# Side-chain edits in a minibinder against an EthD domain-containing protein

The starting design is an 85-residue minibinder modelled against an EthD domain-containing protein from Pseudomonadota. Every structure and effect described here is predicted, and none rests on a binding measurement.

Target sequence: MIKRISLLYKKDGMSVEEFRAHWRNVHAPIASRMPELRSYVQQDVVTELGLLGAGMAVDELPDGIAELTYDDEATSKASLASPEGKAAVADLKNFCRTLRTYVVTVRPIL

Starting design: MLFVKEDGELIPITYEEFLERIKEGVKEFLEDVKKGGLVKDIDYNDALWAYLFLIEQTLVEEVDEGDIYAVEDLVTGKIYYIQRR

Structure prediction before any mutation:
């Protein structure tokens, strides 16, 4: 089991409310049709918590975090290459200026 | 730096050459998206943006002790090699 974790950064000049509305109402129906998805979760970033004075640079925070779950990498590749996957990636331009994706394996700790 | 593998060897290519090599894939992607009808007002530059993102979404392998990684163009199946920053 693998997950694709995407950090989404809203377009400049778009409100958080507009970003969330497009993501939920327009993008989600498109992305939900991608084949082989085990789950798809949208996570609105509510707040940041950090270490006071730790000397860490503050990077730009994502506006949303997407989680896609697949059986394996081959399945995720096939999903993204599908007509539905292409449409989902193409729609990102409508509400994201950029995004960053991590492919992760999962170790459940219960 | 960008490379392609030819006859088992990594051959460096310029970014301009890379853009030329993917141009037909970008056009195919654009036409597929248009045919699907779910995404409106998409032009070549929008398609290129999405295509470049999509190419870097799959890691096929790492070579040279992880200094170079390979990605698959999911539209065409072609493999490109990228030197890490």
């Amino acid at each position: 089991m693998i997950k694709r974790i995407s950090l989404l950064y809203k377009k400049d000049g778009m409100s958080v409310e507009e970003f969330r509305a497009h993501w939920r109402n327009v993008h989600a129906p498109i992305a939900s049709r991608m084949p082989e998805l085990r789950s798809y979760v949208q996570q609105d970033v509510v707040t940041e918590l950090g270490l006071l004075g730790a000397g860490m640079a503050v990077d730009e925070l994502p506006d949303g975090i997407a989680e896609l779950t697949y059986d394996d990498e081959a399945t995720s590749k096939a999903s993204l290459a599908s007509p539905e996957g292409k449409a989902a990636v193409a729609d990102l331009k409508n509400f994201c200026r950029t995004l960053r994706t991590y492919v992760v394996t999962v170790r459940p700790i219960l | 730096m960008l490379f392609v593998k030819e006859d088992g060897e990594l051959i460096p290519i310029t970014y301009e050459e890379f853009l030329e090599r993917i141009k037909e894939g970008v056009k195919e992607f654009l036409e597929d998206v248009k045919k699907g009808g779910l995404v409106k007002d998409i032009d070549y530059n929008d398609a290129l943006w999405a295509y470049l993102f999509l190419i870097e979404q799959t890691l096929v392998e790492e070579v040279d002790e992880g200094d170079i990684y390979a990605v698959e163009d999911l539209v065409t199946g072609k493999i490109y090699y990228i030197q890490r920053r």

The binder lies mainly along the target's helical stretch from Lys86 to Lys93. Its first helix contributes Phe29, Asp32 and Val33, the following loop Val39 and Ile42, and its second helix Asp46, Trp49, Ala50, Phe53 and Leu54. Farther along, binder Gln57 hydrogen-bonds to target Arg4 and Thr101. Each design is compared with the reference, the best design so far.

## 1. Design D41E+F53L+T58R+E72D

D41E+F53L+T58R+E72D is predicted to destabilize the complex. Binder Phe53 spans target Val89, Leu92 and Leu99, whereas the smaller leucine reaches only Leu99. Binder positions 58 and 72 lose touch with target Lys77, although Glu41 gains a backbone hydrogen bond to target Lys93. Reduced hydrophobic contact is a plausible cause, but no edit is isolated.

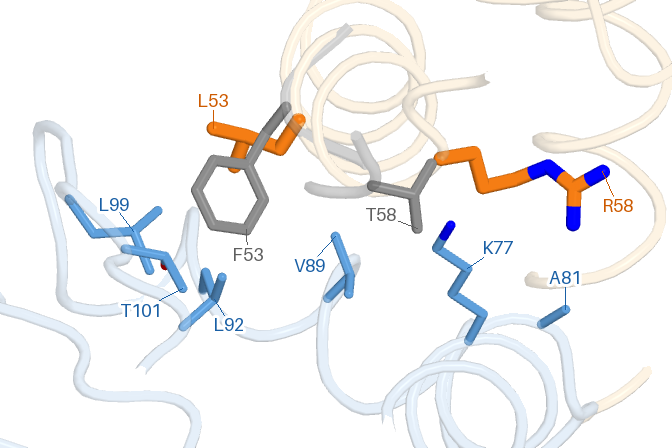
F53L and T58R near target Lys77, Val89, Leu92 and Leu99, with old side chains gray, new ones orange and target residues blue. Here and below, any dashes link polar atoms that lie close in one sampled model; some don't hold up in repeat predictions, and the text doesn't count them.

## 2. Design D32E

D32E is computed to be favorable. The binder's glutamate keeps the salt bridge to target Lys86 and also lies against that residue, perhaps helped by its extra methylene. Elsewhere, binder Lys40 gains a backbone hydrogen bond to target Lys93, and other contacts shift. This design becomes the reference.

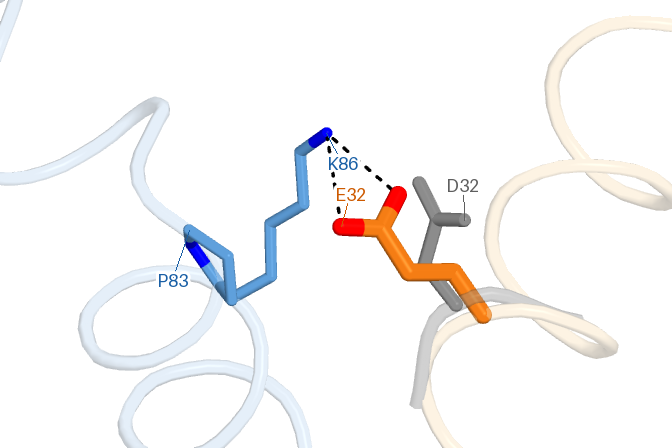
D32E beside target Pro83 and Lys86.

## 3. Design F29Y+I42L+F53Y+L59R

With F29Y+I42L+F53Y+L59R, predicted binding is essentially unchanged. Both binder tyrosines keep a ring at the interface and add hydrogen bonds, Tyr29 to the backbone of target Lys86 and Ala90, and Tyr53 to target Arg4 and Thr101. Binder Leu42, however, leaves target Lys93, and the Lys40 hydrogen bond disappears. Gains and losses may cancel, and the reference stands.

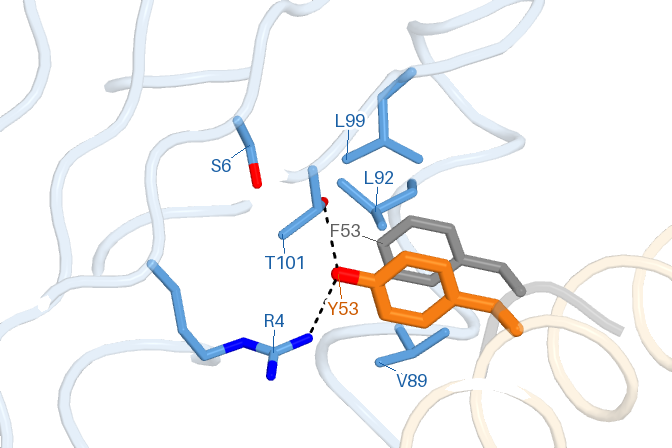
F53Y among target Arg4, Val89, Leu99 and Thr101.

## 4. Design E32D+V33L+F53R+L59K

The combination E32D+V33L+F53R+L59K is predicted to diminish binding. Binder Arg53 retains target Leu99 but gives up Val89 and Leu92, and Lys59 lacks its predecessor's backbone hydrogen bond to target Lys77. A charged side chain probably suits the hydrophobic patch poorly, though the other edits may contribute.

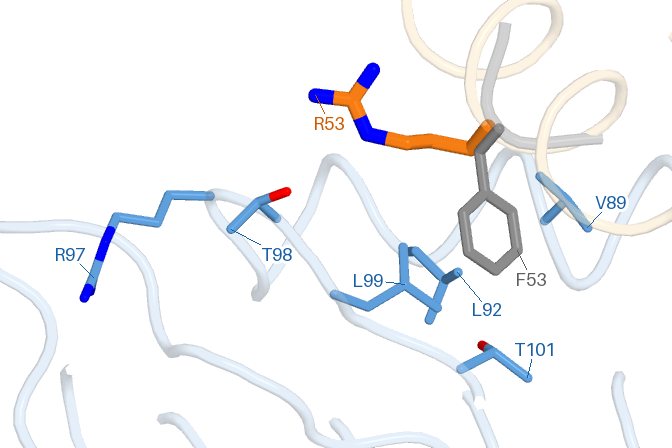
F53R near target Val89, Leu92 and Leu99.

## 5. Design V39E+I42L+A50N+Q57T

V39E+I42L+A50N+Q57T is predicted to destabilize the complex severely. No reliable binding arrangement emerges, so the new contacts are unknown. In the reference, binder Val39 rests against target Ala87, Ala90 and Asp91, and a glutamate there might be repelled by the aspartate. Asn50 also puts a polar group where the binder meets target Val89.

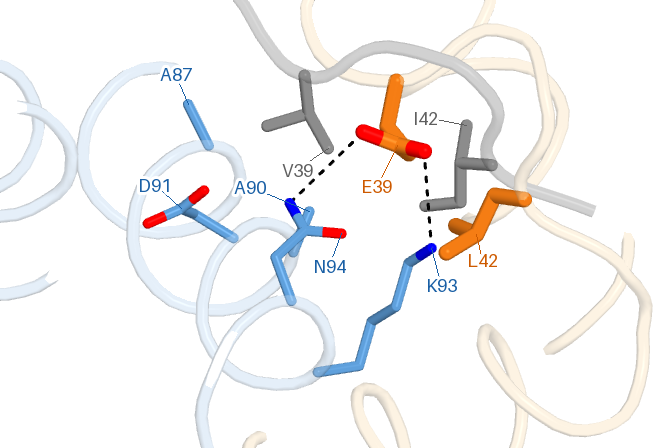
V39E and I42L near target Ala87, Ala90, Asp91 and Lys93.

## 6. Design V39A

V39A alone is computed to be strongly unfavorable. Binder Ala39 only grazes target Ala90, losing the valine's contacts with Ala87 and Asp91, and the neighboring Lys40 hydrogen bond goes too. The branched valine appears to seat this loop against the target helix.

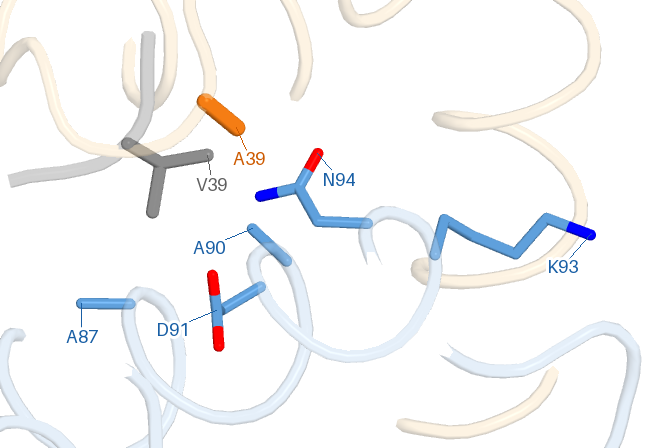
V39A facing target Ala87, Ala90 and Asp91.

## 7. Design T58W

T58W has no appreciable effect on predicted stability. The tryptophan keeps this binder loop's contact with target Lys77 and extends it to Glu73. Covering these flexible, charged residues seems to offer little, and the edit is not retained.

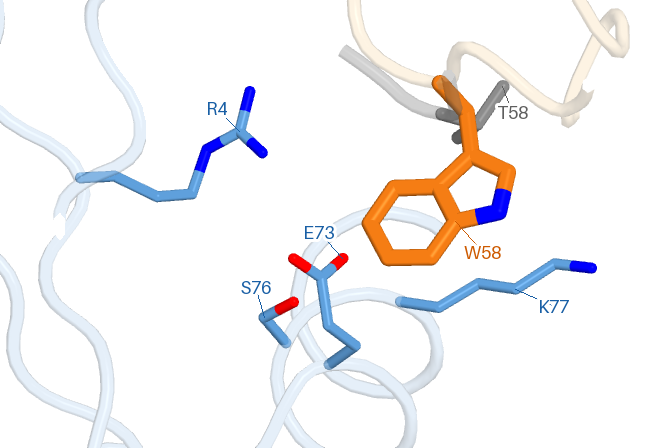
T58W beside target Glu73 and Lys77.

## 8. Design D46E

D46E is likewise computed to be neutral. The longer acid on the binder's second helix adds a salt bridge to its existing contact with target Lys93. The cost of displacing water may offset the attraction, and the reference keeps Asp46.

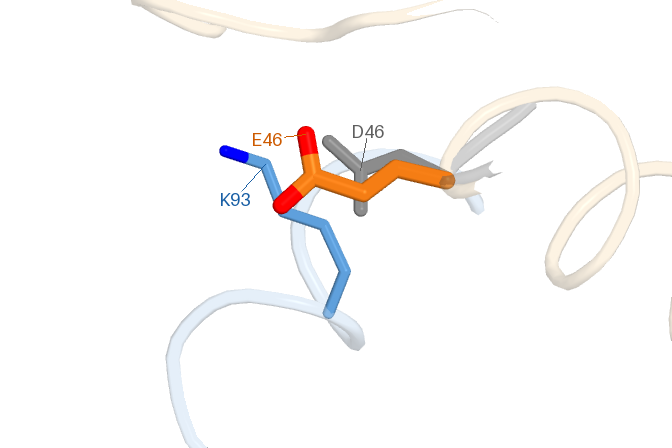
D46E beside target Lys93.

## 9. Design E32R

Predicted binding diminishes sharply with E32R. The binder's salt bridge to target Lys86 gives way to two positive charges in close proximity. Because this is the only edit, it is good evidence that charge matters at position 32.

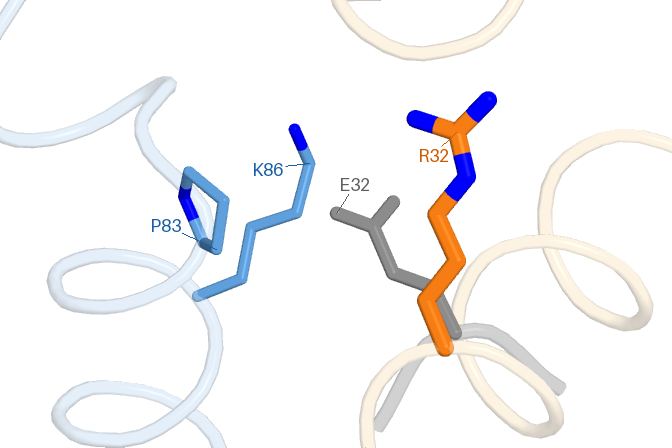
E32R beside target Pro83 and Lys86.

## 10. Design E32D+I42M+A50G+L54M

E32D+I42M+A50G+L54M is computed to be unfavorable. Binder Asp32 preserves the salt bridge, but Gly50 scarcely reaches target Val89, Met42 moves from target Lys93 to Ala90, and Met54 trades target Leu80 for Lys86. Glycine may also loosen the binder's helix, although the effects cannot be separated.

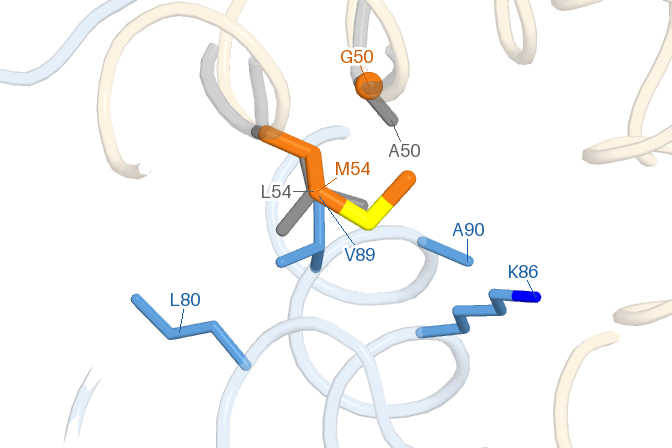
L54M and A50G near target Leu80, Lys86, Val89 and Ala90.

## 11. Design F29W+L38S+V39R+I42A

For F29W+L38S+V39R+I42A, the prediction is a large destabilization, with no dependable placement of the binder. Three hydrophobic residues of one binder loop change together, including the valine facing target Ala87 and Ala90. Its loss could be sufficient, given V39A, but that remains an inference.

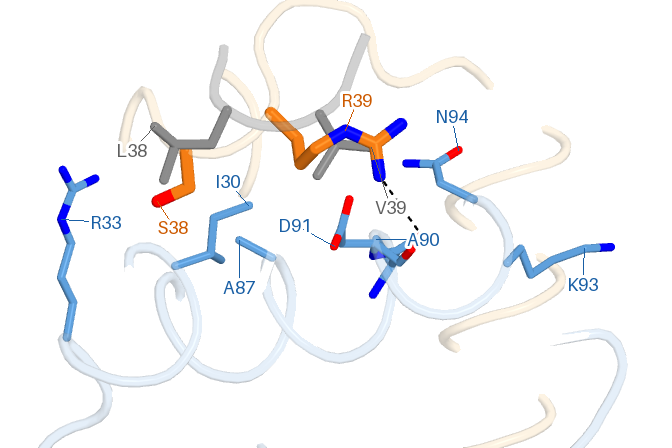
V39R and L38S near target Ile30, Arg33, Ala87, Ala90 and Asp91.

## 12. Design L59A

L59A leaves predicted binding about level, and the reference is kept. Binder residue 59 hydrogen-bonds to target Lys77 through the backbone both before and after the edit, which probably makes the leucine side chain dispensable.

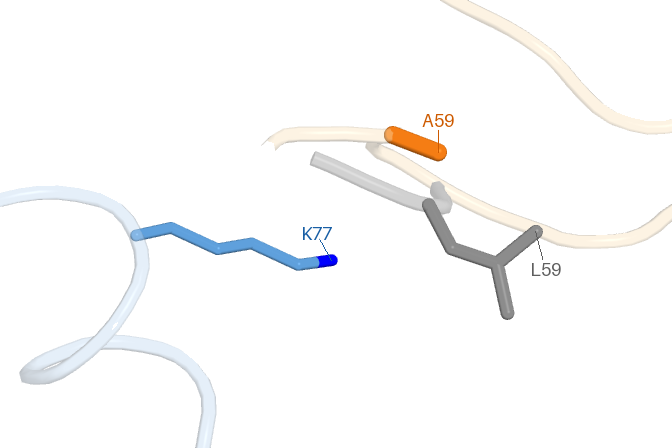
L59A beside target Lys77.

## 13. Design A50F

A50F is predicted to destabilize the complex greatly. Binder Ala50 sits directly against target Val89, and with phenylalanine there the model finds no convincing way to dock the chains. The likeliest reading is that the ring has no room between the helices.

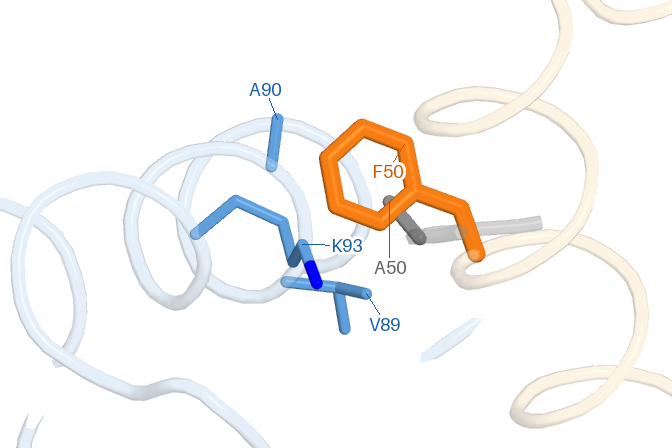
A50F near target Val89, Ala90 and Lys93.

## 14. Design F29A+T58E+K78E+I82L

Computed to be highly unfavorable, F29A+T58E+K78E+I82L yields no trustworthy complex. Binder positions 78 and 82 have no persistent target contact in the reference, whereas Phe29 covers target Lys86 and Ala90. Removing that ring is a reasonable suspect, though effects from Glu58 or on the binder's fold cannot be excluded.

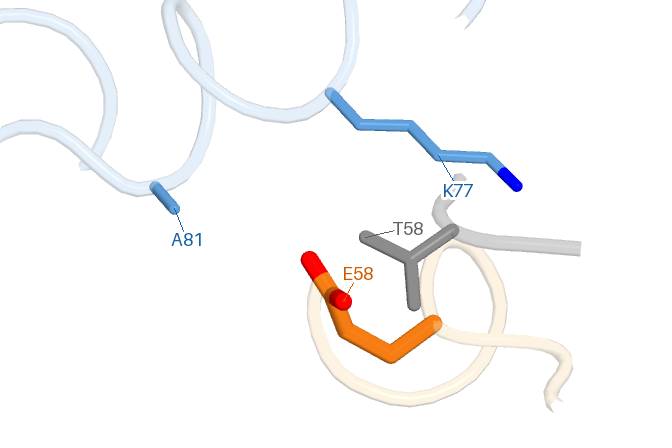
T58E near target Lys77 and Ala81.

## 15. Design V60Q

V60Q is predicted to diminish binding. Either side chain at this binder loop position only brushes target Lys77. The distant hydrogen bond from binder Lys40 to target Lys93 is lost, but the local contacts do not explain the result.

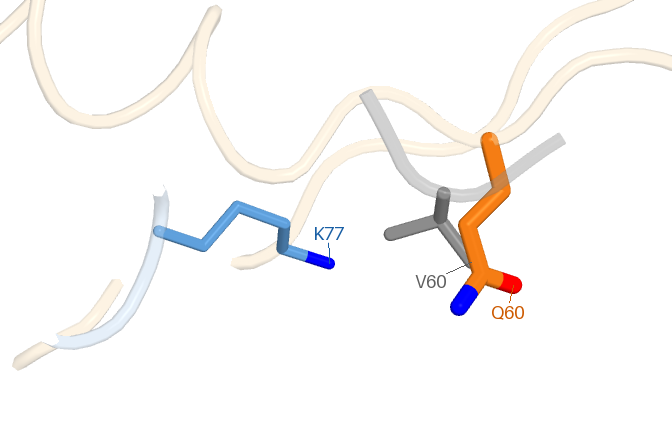
V60Q beside target Lys77.

## 16. Design E9K+E32D+G36L+T58I

E9K+E32D+G36L+T58I is predicted to stabilize the complex. Binder Leu36, in the first helix, reaches target Pro83 and Glu84, where glycine made no lasting contact. Binder Asp32 keeps the salt bridge to target Lys86, Ile58 only skims target Lys77, and Lys9 makes no sustained contact. Binder Gln57 loses a hydrogen bond to target Arg4. The added leucine surface is an attractive explanation, but it is not tested alone. This design becomes the reference.

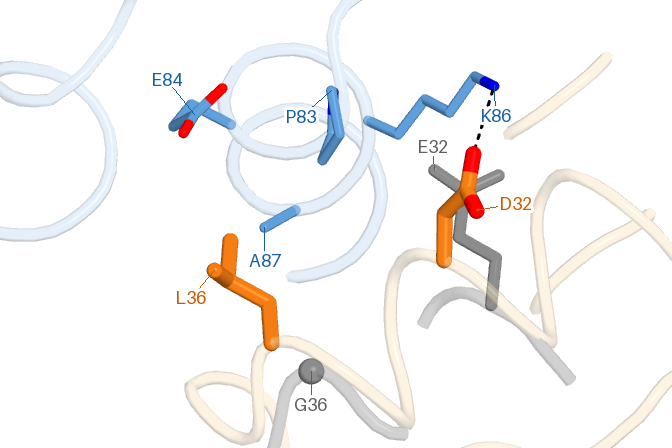
E32D and G36L near target Pro83, Glu84, Lys86 and Ala87.

## The resulting design and what the target favors

Design 16 is the best overall, with a confidently modelled interface and predicted binding far better than at the start. It carries E9K+G36L+T58I, position 32 having returned to aspartate.

Final design: MLFVKEDGKLIPITYEEFLERIKEGVKEFLEDVKKLGLVKDIDYNDALWAYLFLIEQILVEEVDEGDIYAVEDLVTGKIYYIQRR

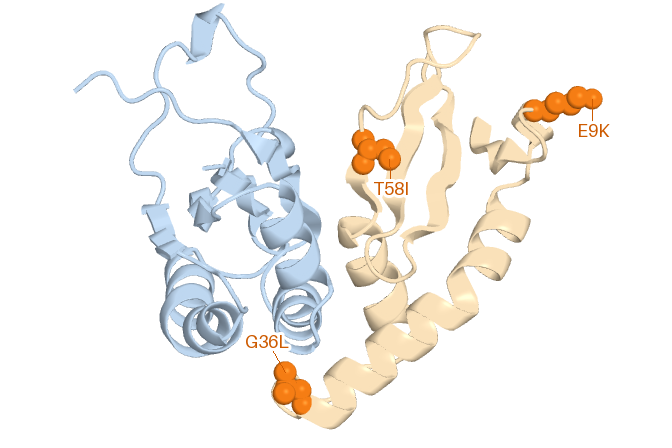
The whole final complex, with the target pale blue, the binder pale orange and side chains that differ from the start as orange spheres.

The predictions favor a close hydrophobic fit along the target's helix from Lys86 to Lys93. Single edits support valine at binder position 39, against target Ala87, Ala90 and Asp91; a small residue such as alanine at 50, against target Val89; and an acid at 32, paired with target Lys86. Glutamate improves on aspartate in isolation, yet aspartate serves in the best design.

Combined edits give weaker support for aromatic rings at binder positions 29 and 53, the latter over target Val89 and Leu99, and for leucine at 36, against target Pro83 and Glu84. Extra bulk at binder position 58 or an added salt bridge at 46 brings no predicted gain by itself. The changes to avoid are a positive charge facing target Lys86, a trimmed side chain at binder position 39, a bulky one at 50 and, for less clear reasons, glutamine at 60.